Researcher: The target is a FYVE-type domain-containing protein from Aphanomyces.

Target sequence: MTGCDVTRWSRGSRCKECNCEFNILVRRHICRRCGFSYCFEHSTRRIALPSQGYKDPVRVCDDCFEWASKQFHLGEDDIYSGGE

Starting minibinder: QPKLIFRPAKSKEDLIIFIIKIFLTYTYLPDEHQYLLYMNAKKLGLSRKEAKKIASKYFKKNGLSKKDLSKINIFIDNIMSEDVLEDYGYLFQ

A model of the two together, with the target as the first chain:
Amino acid sequence: MTGCDVTRWSRGSRCKECNCEFNILVRRHICRRCGFSYCFEHSTRRIALPSQGYKDPVRVCDDCFEWASKQFHLGEDDIYSGGE
Amino acid sequence: QPKLIFRPAKSKEDLIIFIIKIFLTYTYLPDEHQYLLYMNAKKLGLSRKEAKKIASKYFKKNGLSKKDLSKINIFIDNIMSEDVLEDYGYLFQ
Repeated sequence: MTGCDVTRWSRGSRCKECNCEFNILVRRHICRRCGFSYCFEHSTRRIALPSQGYKDPVRVCDDCFEWASKQFHLGEDDIYSGGE
Repeated sequence: QPKLIFRPAKSKEDLIIFIIKIFLTYTYLPDEHQYLLYMNAKKLGLSRKEAKKIASKYFKKNGLSKKDLSKINIFIDNIMSEDVLEDYGYLFQ
């Protein structure tokens, strides 16, 4: 096994946030940070996760978006060489 | 119950009829099957507008419910969303 996080994704039958059931009309989405399943409404946010190799924005749940947003703000201050 | 077999659709109309039959038969569709439908639609150059027009024509010709047409349009949007490649592409790396 390559250690890919994909094999650890939870493919539960319900949204972790609102517990709605996935079916042919309600598609499952996976948060790339936590690996849990969410409905569309609870996974609308996108953000880069560089520590996981996602340089371009990827789908995350609301909680992981808030966590990742705090990491970017801290990192942005550290990487500004020209503006400091 | 017909066995669900995935192969390249021969036309836009054939793909949409297949999608309608899946909708009428199944309450859940595995991620792998959603991805294969998406790739079939992309290979044919099928747009969402075209897909909904073909579905509407098929429902009207066959006397199918308008209530189900609104639901099939949701299913079509779900299948043809650009998110499908992002969410399910890993299954075929």

Modeller: All structures here are computed, so every effect on binding is a prediction, not a measurement.

Researcher: The first step is Thr27→Ser, in a binder loop that makes a backbone-to-backbone hydrogen bond with target Ile24. Is predicted binding tighter, looser or the same?

Modeller: About the same. Serine keeps the bond, which needs no particular side chain. The starting design remains the parent.

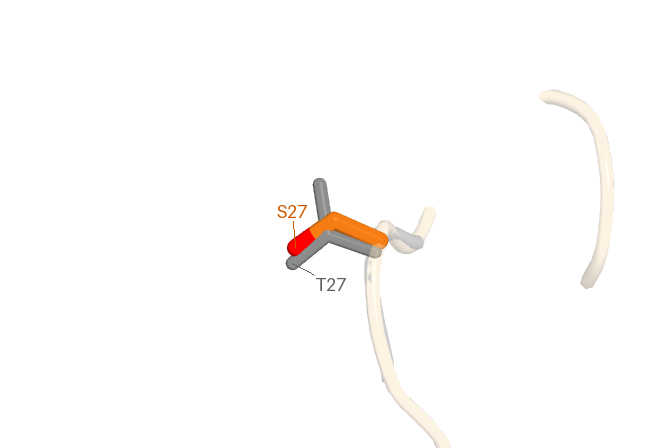
Thr27→Ser, with no target residue close enough to draw; close-ups show old side chains gray, new ones orange and target residues blue. Here and below, any dashes link polar atoms that lie close in one sampled model; the text counts only contacts that most of the models share.

Researcher: Tyr26 grazes target Ile24, while Glu86 salt-bridges target Arg46 and bonds to Arg32 through its backbone. Do Tyr26→Leu and Glu86→Gln make the binder less effective?

Modeller: Yes, less effective in the prediction, with no reliable placement on the target. Neither change can be blamed individually, and both are dropped.

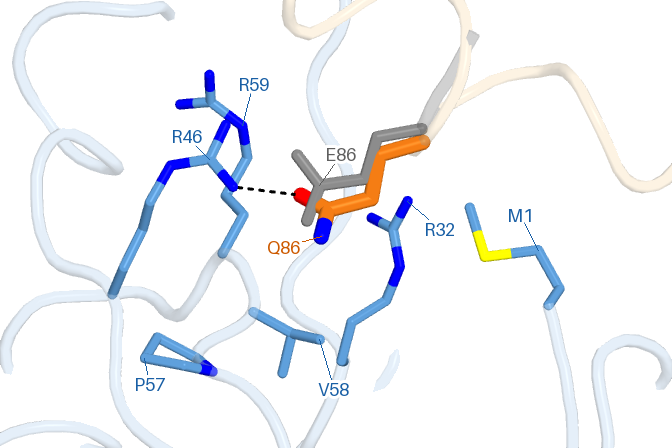
Glu86→Gln, with target residues including Arg32, Arg46 and Arg59.

Researcher: Asp31, in the binder's second helix, salt-bridges target Arg28. How does Asp31→Ser look?

Modeller: Poor; predicted binding deteriorates and the pose becomes uncertain. Short, neutral serine cannot form that salt bridge, which probably helps anchor the helix. Aspartate stays.

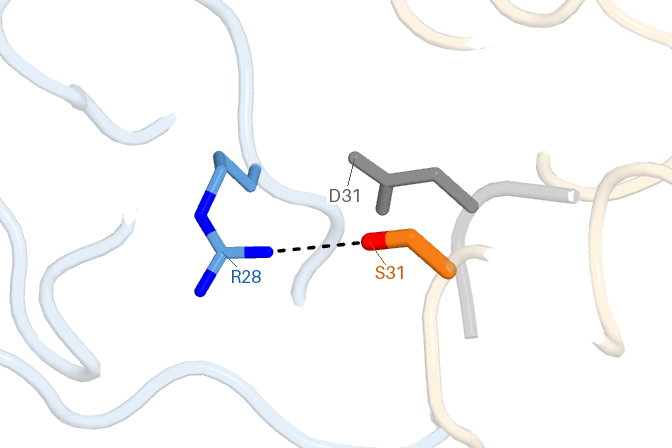
Asp31→Ser, with target Arg28.

Researcher: Phe23, in the first helix, rests against target Ile24 and Leu25. What is the verdict on Phe23→Ile with Glu86→Ser, at the Arg46 salt bridge?

Modeller: Much the same computed binding, so the parent stands. Ile23 reaches only target Ile24. Ser86 gives up the bridge but hydrogen-bonds to target Arg32, and binder Asp83 gains a bridge to target Arg27. Gains may offset losses.

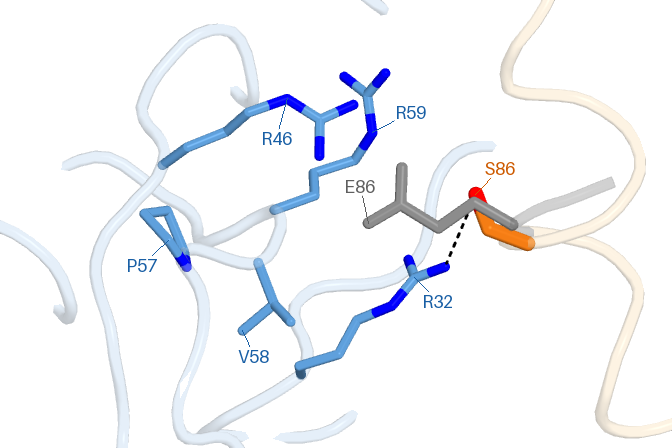
Glu86→Ser, with target residues including Arg32 and Arg46.

Researcher: Does Tyr26→His, at that glancing contact with target Ile24, weaken the binder?

Modeller: No, it is predicted to be about equally effective. Histidine also just brushes Ile24, suggesting that either ring will serve here. Tyrosine is retained.

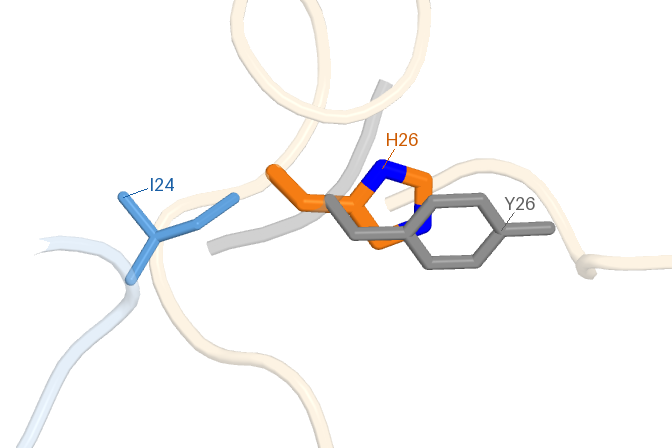
Tyr26→His, with target Ile24.

Researcher: Ile74, in the fourth helix, shares target Leu25 with Phe23. How does Phe23→Trp with Ile74→Glu look?

Modeller: Unfavorable; modelled binding declines, and no dependable pose emerges. Tryptophan might crowd the site, or glutamate might bury a charge against leucine. Neither is kept.

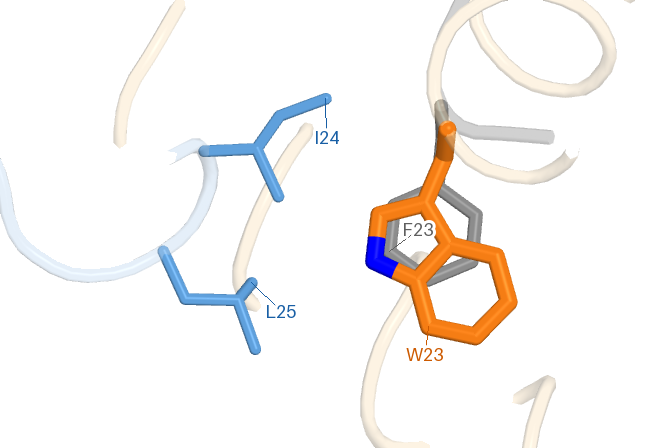
Phe23→Trp, with target Ile24 and Leu25.

Researcher: Take Asp31→Glu and Glu86→Arg, at the bridges to target Arg28 and Arg46 respectively. Tighter, looser or the same?

Modeller: Far tighter, by prediction, and this becomes the parent. The binder shifts, and Glu31 bridges both target Arg11 and Arg28, plausibly thanks to its extra length. Arg86 lies against target Arg46 despite their like charges, as arginines sometimes do. Binder Tyr28 also gains contacts with target Arg28, while binder Asp87 loses several of its own. The credit belongs to the pair.

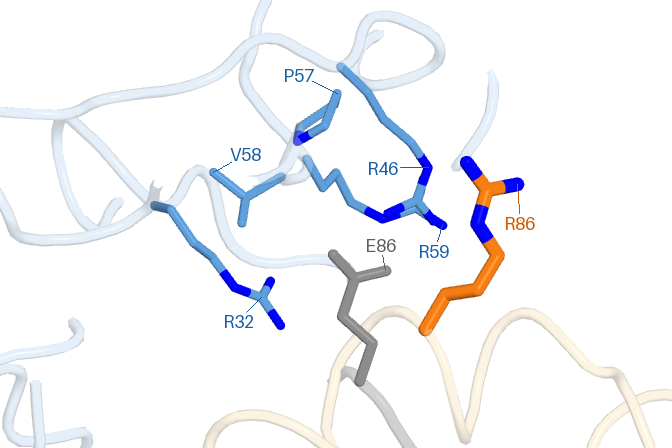
Glu86→Arg, with target residues including Arg32, Arg46 and Arg59.

Researcher: In the fifth helix, Tyr88 now touches target Trp9, and Tyr90 touches target Tyr54. Do Tyr88→Met and Tyr90→Glu make the binder less effective?

Modeller: Yes, predicted binding falls, so the tyrosines stay. Met88 finds no lasting contact, while Glu90 bridges target Arg32 and Arg46. The new charge pairs apparently cannot make up for the lost aromatic packing.

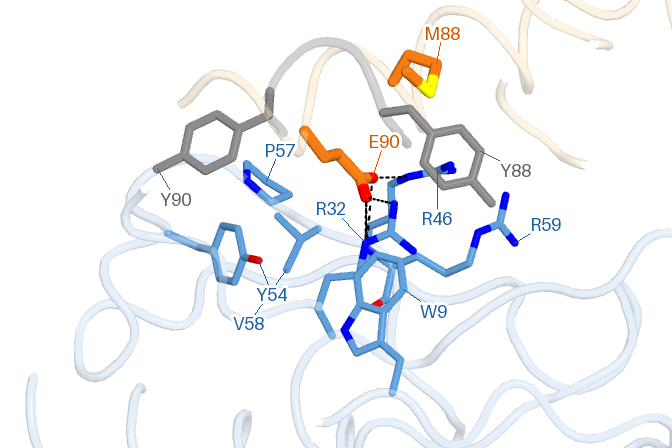
Tyr88→Met and Tyr90→Glu, with target residues including Trp9, Arg32, Arg46 and Tyr54.

Researcher: How does Arg86→Met look, given that positive neighbor, target Arg46?

Modeller: Poor; computed binding weakens, and arginine stays. Methionine still lies against Arg46 and removes the like charge, so the contacts don't explain the loss.

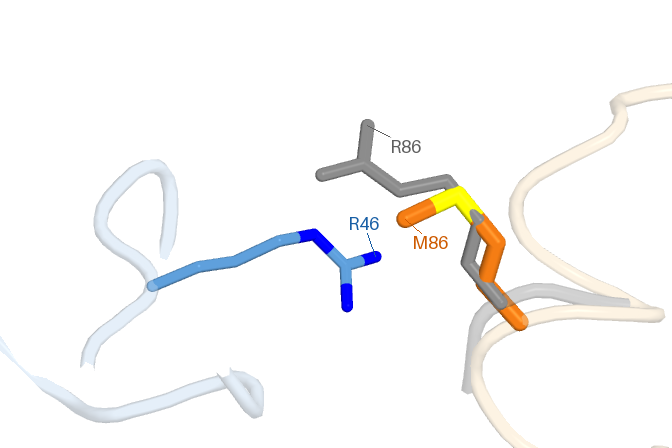
Arg86→Met, with target Arg46.

Researcher: Phe75, in the fourth helix, sits against target Ile24. What is the verdict on Phe75→Met?

Modeller: Tighter in the model, giving a new parent. Met75 keeps that contact, while binder Tyr90 gains target Val58 and binder Phe92 gains target Trp9. A flexible side chain may let the binder settle more closely.

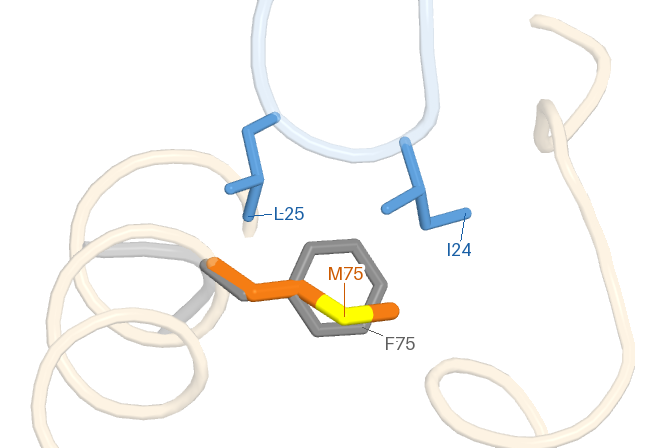
Phe75→Met, with target Ile24 and Leu25.

Researcher: Does Thr27→His, at the backbone bond to target Ile24, impair the binder?

Modeller: Yes, it is predicted to be far less effective, and threonine stays. The bond survives, so the contacts offer no clear cause. Since serine was tolerated, this loop may need a small residue.

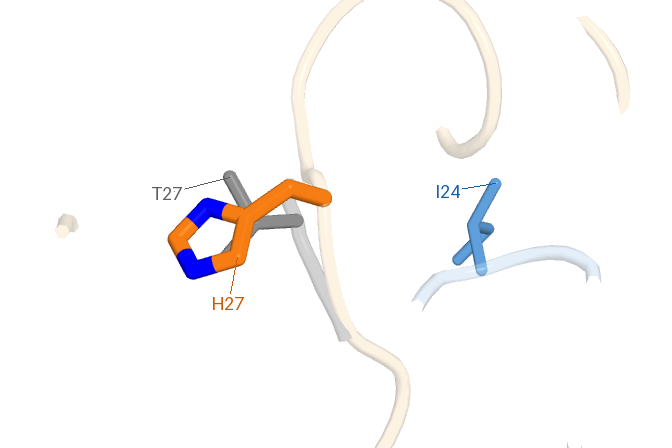
Thr27→His, with target Ile24.

Researcher: Arg86 touches target Arg46 and Glu84. Asp87 bridges target Arg46 and Arg59, and its backbone bonds to Arg32. How does Arg86→Glu with Asp87→Glu look?

Modeller: Unfavorable; predicted binding drops, and both are discarded. Glu86 bridges target Arg46 and Arg59, and Glu87 bridges Arg32 and Arg59. But binder Phe23 loses target Ile24, and binder Tyr28 loses target Phe22. The new bridges may come at the expense of fit elsewhere.

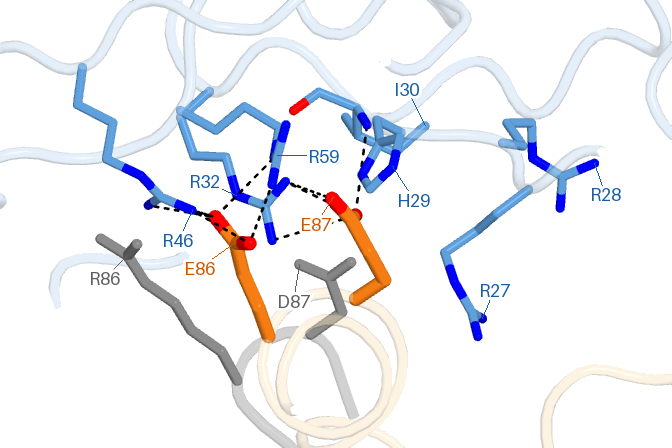
Arg86→Glu and Asp87→Glu, with the old binder overlaid on the new pose and target residues including Arg32, Arg46 and Arg59.

Researcher: Gln34, in the second helix, hydrogen-bonds to target Arg27, and Met75 contacts target Ile24. With Gln34→Trp and Met75→Phe, is binding tighter, looser or the same?

Modeller: Tighter, as computed, and both carry forward. Phe75 still meets Ile24, and Trp34 lies against Arg27, possibly a cation–π interaction. Binder Leu29 also gains target Ile24. This design differs only by Trp34 from the earlier, lower-ranked parent with Phe75, which supports crediting the tryptophan.

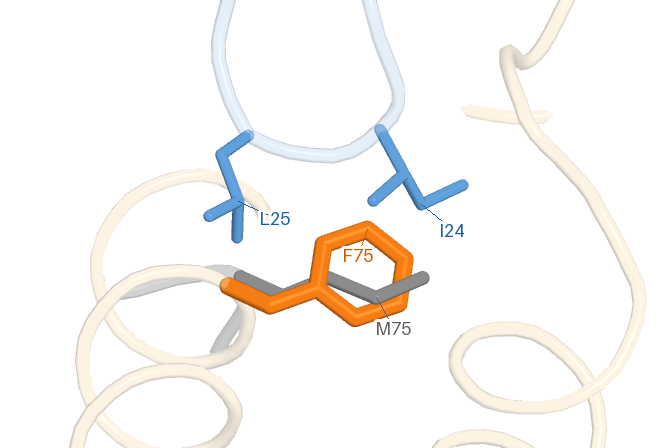
Met75→Phe, with target Ile24 and Leu25.

Researcher: Thr27 still has its backbone bond to target Ile24, and Glu32 bridges target Arg11. Do Thr27→Glu and Glu32→Lys reduce effectiveness?

Modeller: Yes, according to the prediction, so the parent stands. Glu27 preserves the bond, but Lys32 has no stable partner. Either the charge reversal near Arg11 or the larger loop residue could be responsible.

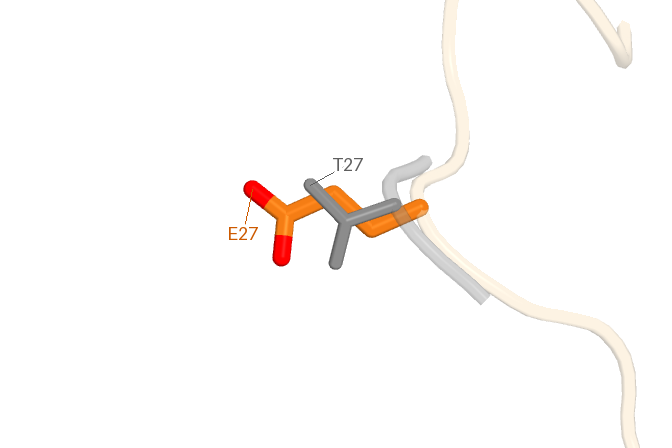
Thr27→Glu, with no target residue close enough to draw.

Researcher: How does Phe23→Lys look, where the ring covers target Ile24 and Leu25?

Modeller: Very poor; modelled binding deteriorates sharply, with no trustworthy pose. A charged side chain probably suits this greasy patch badly. Phenylalanine stays.

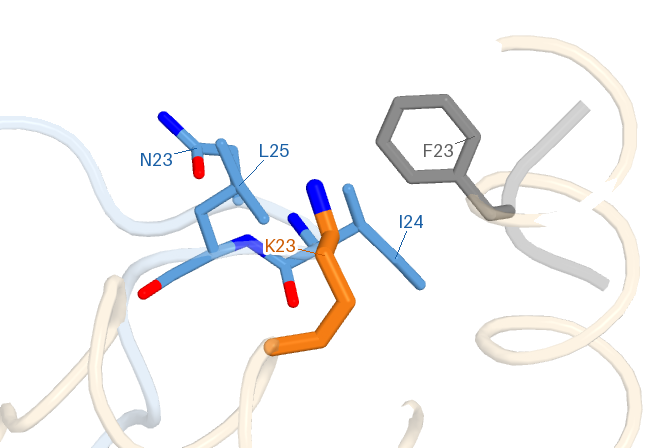
Phe23→Lys, overlaid on the parent's pose, with target Asn23, Ile24 and Leu25.

Researcher: Asp83, in the fifth helix, bridges target Arg27, Arg46 and Arg59. What is the verdict on Asp83→Lys?

Modeller: Far looser by prediction, and the placement becomes uncertain. Lysine likely turns attraction to that arginine cluster into repulsion. Aspartate stays.

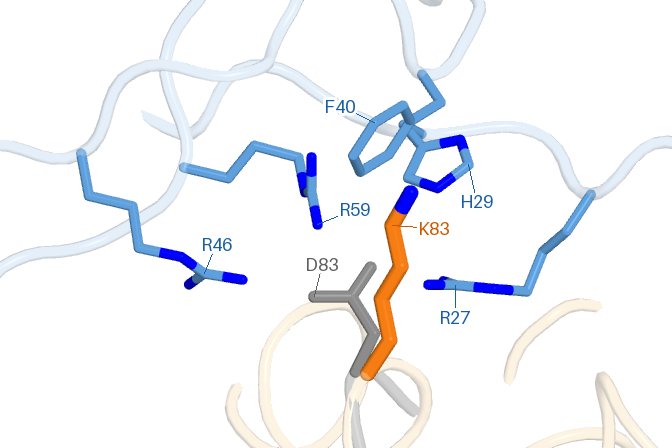
Asp83→Lys, overlaid on the parent's pose, with target residues including Arg27, Arg46 and Arg59.

Researcher: Loop residue Leu29 leans on target Ile24, which Tyr26 only skims. Do Tyr26→His and Leu29→Gln make the binder less effective?

Modeller: Yes, far less in the prediction, without a credible pose, and neither is kept. His26 was tolerated in the starting design, so suspicion falls on polar Gln29, though it was not tried alone.

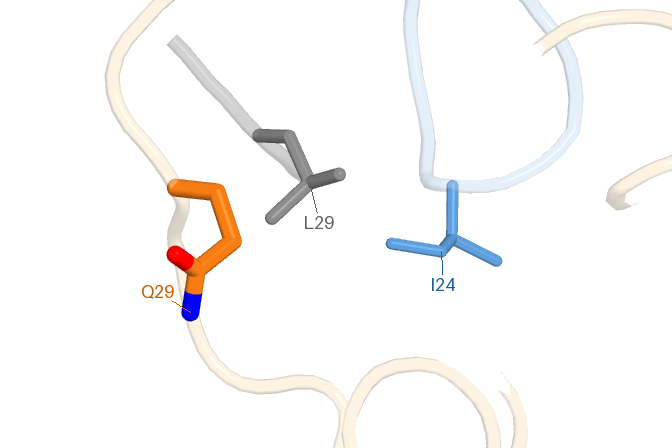
Leu29→Gln, overlaid on the parent's pose, with target Ile24.

Researcher: Which design comes out best overall?

Modeller: The one carrying Asp31→Glu, Gln34→Trp and Glu86→Arg, with position 75 back to phenylalanine. It has a confidently modelled interface and is predicted to bind far better than the start.

Final sequence: QPKLIFRPAKSKEDLIIFIIKIFLTYTYLPEEHWYLLYMNAKKLGLSRKEAKKIASKYFKKNGLSKKDLSKINIFIDNIMSEDVLRDYGYLFQ

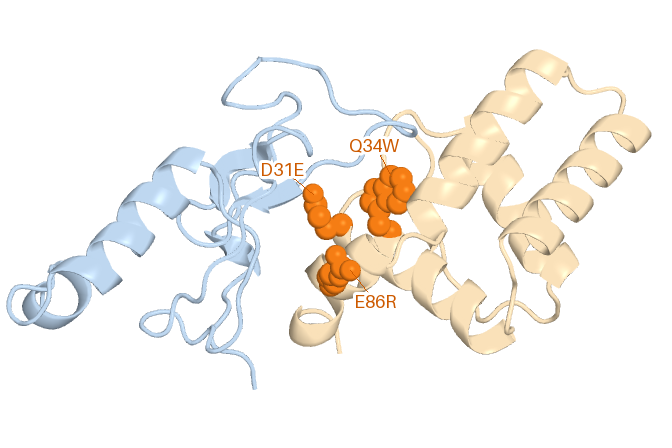
The final complex, with the target pale blue, the binder pale orange and side chains that differ from the start as orange spheres.

Researcher: What does this target want from a binder?

Modeller: The predictions favor nonpolar cover for target Ile24 and Leu25, supplied by binder Phe23, Leu29, Ile74 and Phe75 or Met75. Beside them, a small residue at binder position 27 suits the loop that bonds to the target's backbone.

They also favor well-placed acids: binder Glu31 and Glu32 around target Arg11 and Arg28, and binder Asp83 and Asp87 facing target Arg27, Arg46 and Arg59. Aromatics complete the modelled interface, with binder Trp34 and Tyr88 on target Arg27, and binder Tyr90 near target Tyr54.

They disfavor charged or polar residues against the hydrophobic patch, bulk at binder position 27, and removing the negative charge at 31 or 83. Extra acids are no sure gain, however: the best design has arginine at 86, and variants that added salt bridges from the fifth helix could still lose predicted binding.